# Design review: a nanobody against a Streptomyces STAS domain-containing protein

Target, a STAS domain-containing protein from Streptomyces: MNISTFVVGYTAAIFPHGDIDHEALPALRAASDALPPDVRTVTWAMDQVPFMDTTALHLLHEQRTAARHRGRTLFVRGLRPQHHRLLTVAASVSPTMDFLALNRCR

Starting nanobody, numbered sequentially along the chain: EVQLVESGGGLVQPGGSLRLSCAASGFTFSSAWMSWVRQAPGKGLEWIGRISDGGSTDYNPSLKSLVTISRDNSKNTLYLQMNSLRAEDTATYYCAKELEAYDLSGRPGNMLYYWGQGTTVTVSS

Structure prediction before any mutation:
Amino acid sequence: MNISTFVVGYTAAIFPHGDIDHEALPALRAASDALPPDVRTVTWAMDQVPFMDTTALHLLHEQRTAARHRGRTLFVRGLRPQHHRLLTVAASVSPTMDFLALNRCR
Amino acid sequence: EVQLVESGGGLVQPGGSLRLSCAASGFTFSSAWMSWVRQAPGKGLEWIGRISDGGSTDYNPSLKSLVTISRDNSKNTLYLQMNSLRAEDTATYYCAKELEAYDLSGRPGNMLYYWGQGTTVTVSS
């Protein structure tokens, strides 16, 4: 999986390129862990992610927890129609995977 | 496609002033939040400031007295006015389009995403 990272001031963006599945997790975690410690906001830009499974929602959950411990705010952008369908289905079968608020934001 | 083309760079003497321009196309400029960033040789990217779609500005506190960001929506153009330039202001200057992002509760935020090729400012005697 190819991952681009962009840091300006206290903000960072992580741009995964490709599908987010179990095989992608170590690289995605490493990209987050490599961010400078003074970063206060992190955006996950999903614009170049054609497909994701529930692994991506587990990642978002764990990254939110890690961000709280480091005093960071987590943002997401660029969700595709397949991602919106995943969010809907996951919320219906698991309350802990409820990210339905992201479906309203486009 | 989104295009941002910076211009107006060049050689300027210390204490001088310079106005940079950024010509925008491929998106609705009047609705976009825009930023300026710079990169000095051998240094990381430094955020200069931003301007909202409504014209409200926010600046890097260390640069606030030296810069002014403005926009002309009728010309799809973003401007950076720089005054009292010093050798440490030598850098490549980029305009950037901000994109909306959302926290996991759906509240809005912004990120820098598209940027141009930059225009180089050299401050030297």

All structures and outcomes here come from computation, and none has been measured experimentally.

## CDR3 along the target's strands

The first candidate carries G109->I and M111->D in the binder's CDR3. G109 grazes target F75, while M111 packs against target A13, F15 and T43. Under this variant, interaction is predicted to be strongly disfavoured, so the starting design remains the incumbent. No reliable pose emerges. Burying a carboxylate on a largely nonpolar patch is a likely cost, though the lost glycine may also matter.

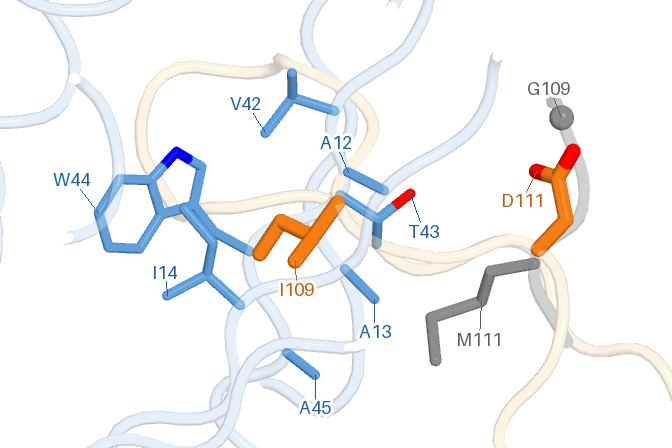
M111->D and G109->I overlaid on the earlier pose, with old side chains gray, new ones orange, and target residues including A13 and T43 blue. Here and below, any dashes link polar atoms that lie close in one sampled model; some don't hold up in repeat predictions, and the text doesn't count them.

Next come Y102->S and L112->W. Y102 shares a backbone hydrogen bond with target V76 and rests against target C105 and R106; L112 only brushes target F6. For this pair, predicted binding is much lower, and the binder cannot be placed with confidence. Serine could keep the backbone bond, so lost ring packing or the tryptophan's bulk seems the likelier cause.

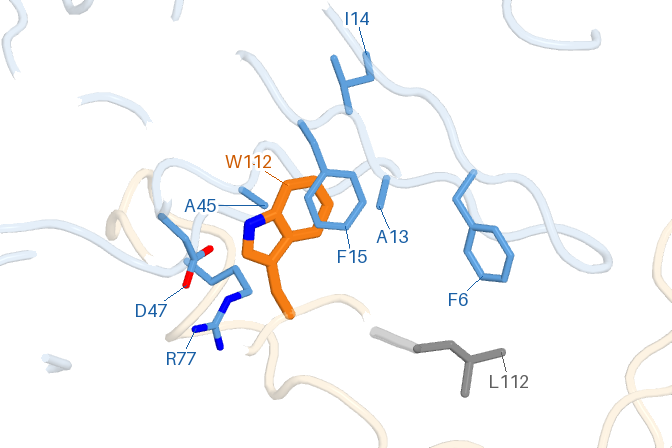
L112->W overlaid on the earlier pose, near target F6 and F15.

L99->I and D103->T alter residues lying against target R77 and F75, respectively. Expected affinity after these mutations: sharply reduced. The bound arrangement is uncertain. Both replacements branch at the beta carbon, which may distort the stretch of CDR3 that pairs with the target strand.

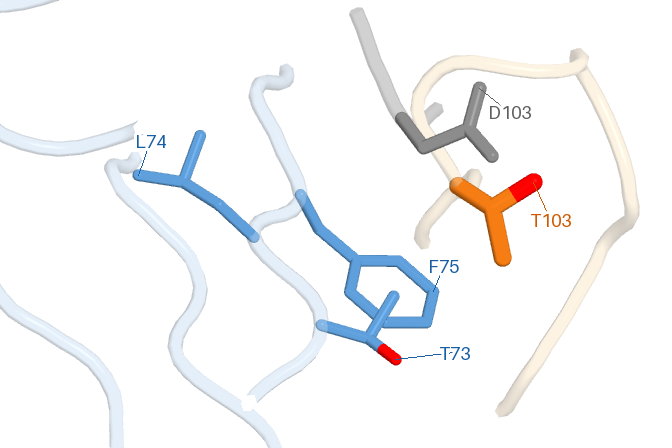
D103->T beside target T73, L74 and F75.

D53->T changes a CDR2 residue with no persistent target contact, and L112->I changes the leucine skimming target F6. The model strongly favours interaction under this variant, which becomes the incumbent. T53 still makes no lasting contact and I112 stays marginal, but binder Y113 gains packing on target F6. The loop may settle differently, although the contacts hardly explain so large a gain, and neither mutation can be credited alone.

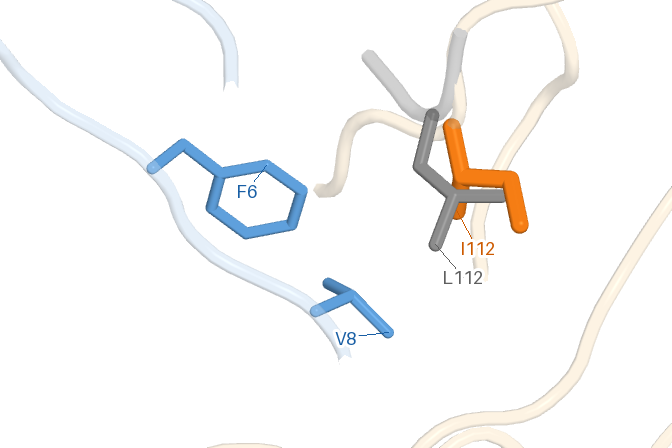
L112->I beside target F6 and V8.

## The helical patch and the CDR3 flanks

L104->F comes with P108->D. L104 sits among target R64, L74, F99 and L102, and P108 lightly touches target F75. For this candidate, computed binding is far lower than the incumbent's, with no dependable pose. A rigid ring may not fit the leucine's site, and removing proline may loosen the loop.

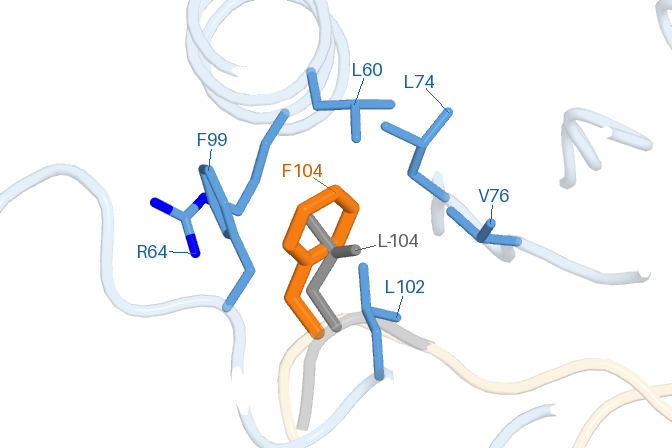
L104->F among target R64, L74, F99 and L102.

G106->K and Y114->K replace a glycine just reaching target A101 and C105 and a tyrosine packed against target F6. Predicted affinity after the pair: greatly reduced. The model settles on no clear complex. The loop may need glycine's flexibility, and lysine is probably a poor substitute for a ring beside phenylalanine.

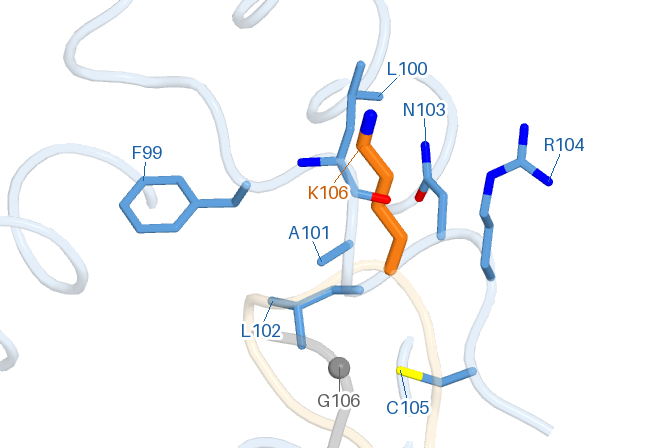
G106->K overlaid on the earlier pose, near target A101 and C105.

S105->K and I112->P affect two peripheral residues, which brush target A101 and F6, respectively. Under this variant, interaction is expected to be favoured, and both mutations join the incumbent. K105 grazes target A101 and R104, while P112 stays at the edge of target F6. Binder Y113 leaves that phenylalanine to pack against and hydrogen-bond with target D47. Binder M111 trades target A13 for F6, a contact that binder L45 loses. Proline may restrain the backbone in a way that helps its neighbours, but the lysine's share cannot be separated.

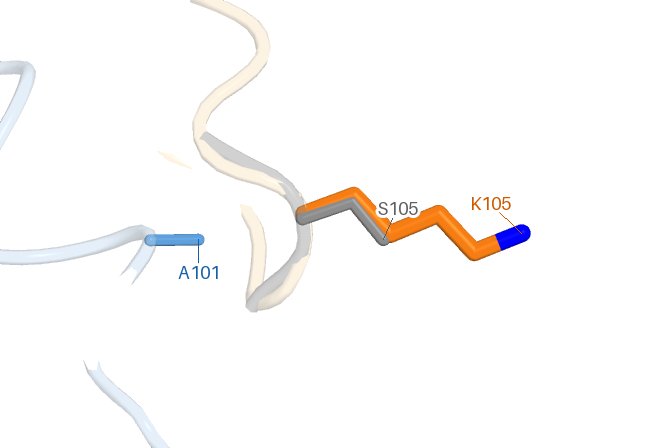
S105->K beside target A101.

## Around the backbone pairing with target V76

The next candidate combines Y102->I and M111->F. Besides pairing with target V76, Y102 packs against target C105 and hydrogen-bonds to its backbone; M111 touches target F6, F15, T43 and R77. For this combination, modelled binding is lower, and the incumbent stays.

I102 keeps the backbone pairing and contacts target L102, R104 and C105, but lacks the bond to the cysteine. F111 exchanges target F6 for A13, and binder P112 reaches target V8. Meanwhile binder Y113 loses target D47, and binder A101 loses target R77. The new packing apparently fails to repay the lost hydrogen bonds.

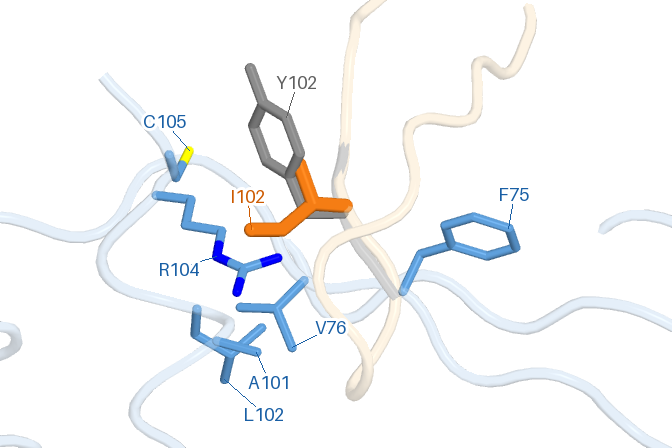
Y102->I among target V76, L102, R104 and C105.

Y102->F removes the hydroxyl from the tyrosine bonded to target C105, and L104->I reshapes the side chain against target R64, L74, F99 and L102. Computed affinity after these mutations: greatly reduced. No trustworthy pose results. The substitutions are conservative, suggesting that the hydroxyl, leucine's exact shape, or both are important.

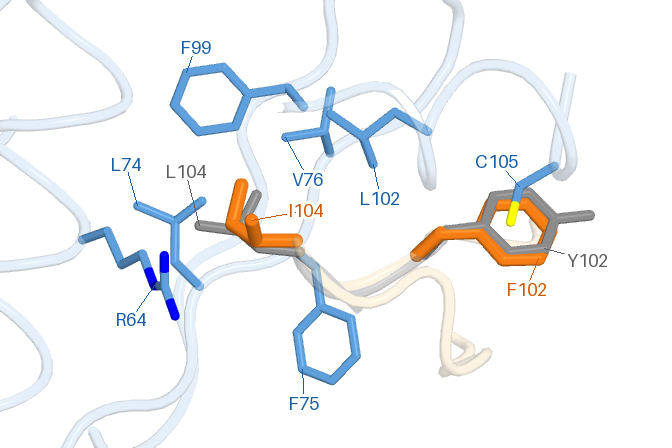
L104->I and Y102->F near target R64, V76, F99 and C105.

L99->Y and G109->L enlarge a residue resting on target R77 and one skimming target F75. Interaction is predicted to be heavily disfavoured under this variant, and the binder's placement is unresolved. There may be too little room over the strand, or the loop may depend on glycine at 109.

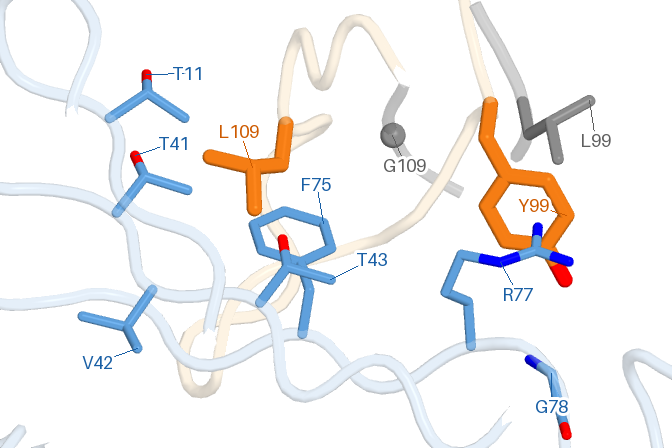
L99->Y and G109->L overlaid on the earlier pose, near target F75 and R77.

A101->I is paired with G106->I. Binder A101 lies against target F75 and R77, while G106 is in slight contact with target A101 and C105. For this pair, expected binding is much lower, with no convincing complex. Branched side chains at these small positions could push the loop off the target.

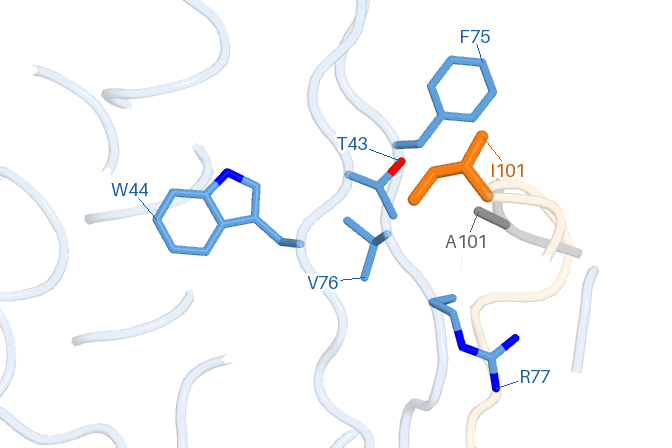
A101->I overlaid on the earlier pose, near target F75 and R77.

## Target F15, D47 and the adjoining surface

L104->I now appears with Y113->K. L104 occupies the site around target L74 and F99; Y113 packs against target F15, D47 and R77 and hydrogen-bonds to the aspartate. Modelled affinity after the change: sharply reduced. No pose is secure. Lysine might pair with the aspartate but lacks a flat packing face, and L104->I is again a possible contributor.

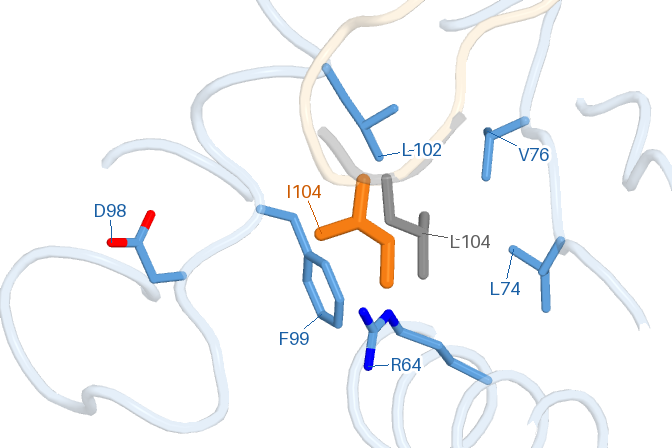
L104->I among target R64, L74, F99 and L102.

E100->W and Y113->Q replace a glutamate linked to target R77 by a backbone hydrogen bond and the tyrosine spanning target F15, D47 and R77. Under this variant, computed interaction is strongly disfavoured, leaving no reliable contacts to inspect. Glutamine can hydrogen-bond but probably cannot reproduce the ring's packing, while tryptophan adds bulk and removes a negative charge near the arginine.

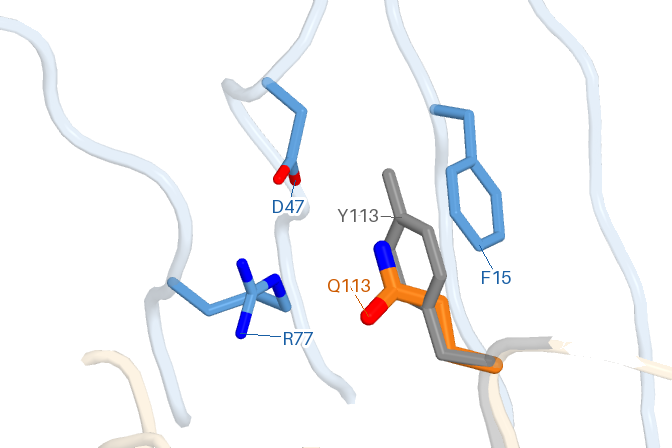
Y113->Q overlaid on the earlier pose, near target F15, D47 and R77.

Y102->T and G106->L change the tyrosine bonded to target V76 and C105 and the glycine bordering target A101 and C105. Predicted binding for this candidate is far lower, and its docking is uncertain. Threonine likely cannot match tyrosine's reach, and leucine may crowd the turn.

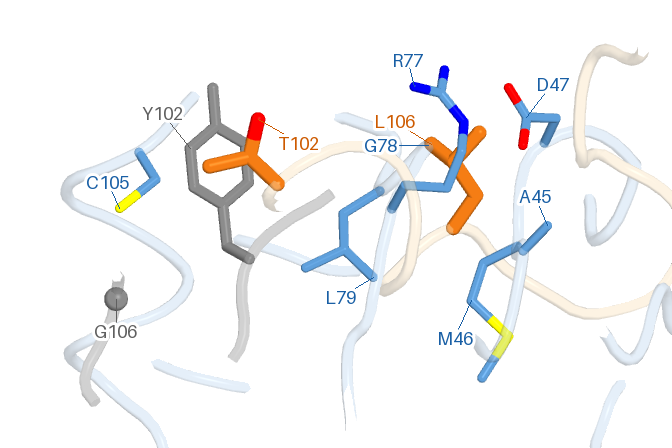
Y102->T and G106->L overlaid on the earlier pose, with target D47, R77 and C105.

A101->M and D103->Y involve two residues touching target F75, with the alanine also meeting target R77. Expected affinity after both: greatly reduced. The model finds no well-defined complex, consistent with limited space along this strand.

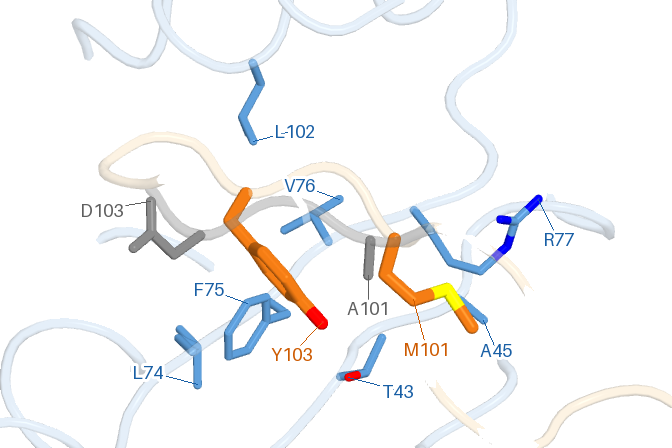
D103->Y and A101->M overlaid on the earlier pose, near target F75, V76 and R77.

G106->M and Y113->R replace the glycine grazing target A101 and C105 and the tyrosine bonded to target D47. Under this variant, interaction is expected to be heavily disfavoured, and no credible pose appears. Any attraction between arginine and the aspartate seems insufficient to offset losing the ring, the glycine, or both.

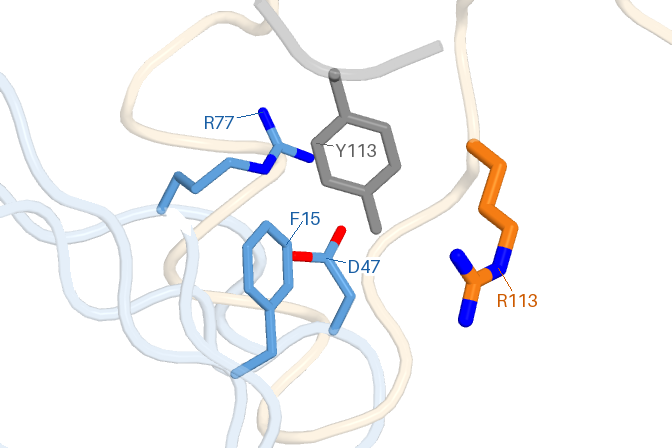
Y113->R overlaid on the earlier pose, near target F15, D47 and R77.

Y113->R is also combined with P112->W. P112 brushes target F6, and Y113 contacts target F15, D47 and R77. For this pair, modelled binding is much lower. W112 packs against target F6 and V8, and binder L45 and Y114 also gain the phenylalanine. However, R113 keeps only target F15 and forms no salt bridge with target D47. Binder V37, A101 and M111 lose target V8, R77 and F6, respectively. Extra hydrophobic contact apparently cannot replace the arrangement that proline and tyrosine support.

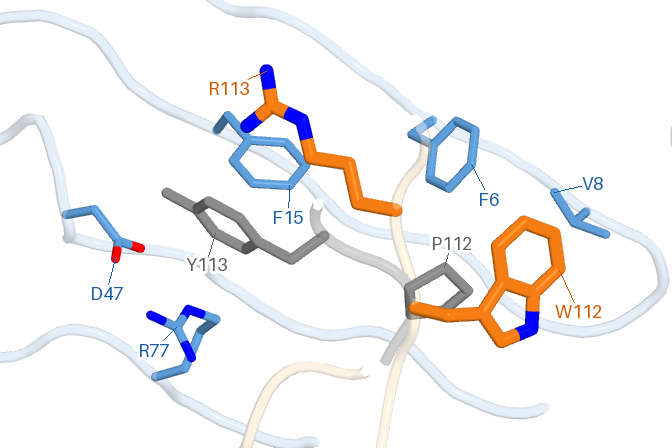
Y113->R and P112->W near target F6, V8, F15, D47 and R77.

## The interface as a whole

The best design in the series carries D53->T, S105->K and L112->P, the last by way of isoleucine. Its predicted binding is far better than the start's, and its interface is modelled with moderate confidence.

Final sequence: EVQLVESGGGLVQPGGSLRLSCAASGFTFSSAWMSWVRQAPGKGLEWIGRISTGGSTDYNPSLKSLVTISRDNSKNTLYLQMNSLRAEDTATYYCAKELEAYDLKGRPGNMPYYWGQGTTVTVSS

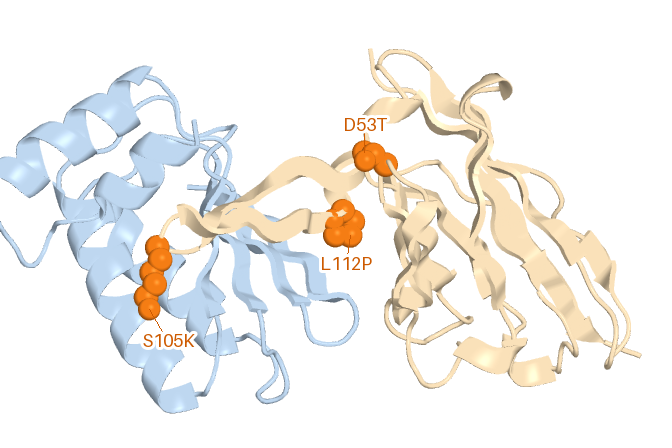
The whole final complex, with the target pale blue, the binder pale orange and side chains differing from the start as orange spheres.

The predictions favour a CDR3 lying closely along target F75, V76 and R77, with backbone hydrogen bonds at binder E100 and Y102 and compact packing from L99, A101 and D103. They favour tyrosine at binder 102 and 113, combining packing with hydrogen bonds to target C105 and D47. Leucine at 104 suits the largely hydrophobic site by the helices, and flexible methionine at 111 suits the strand surface around target F15. Binder framework residues V37, L45 and W47, together with W115, supply nonpolar contact around target V8.

The predicted gains come from changes at binder 53, 105 and 112, which make little or no direct contact. The predictions argue against adding bulk at 99, 101 or 103, replacing the glycines at 106 and 109, reshaping L104, placing tryptophan at 112, or putting charge at 111 or 113. Because every candidate changes two residues, each single-position preference remains an inference.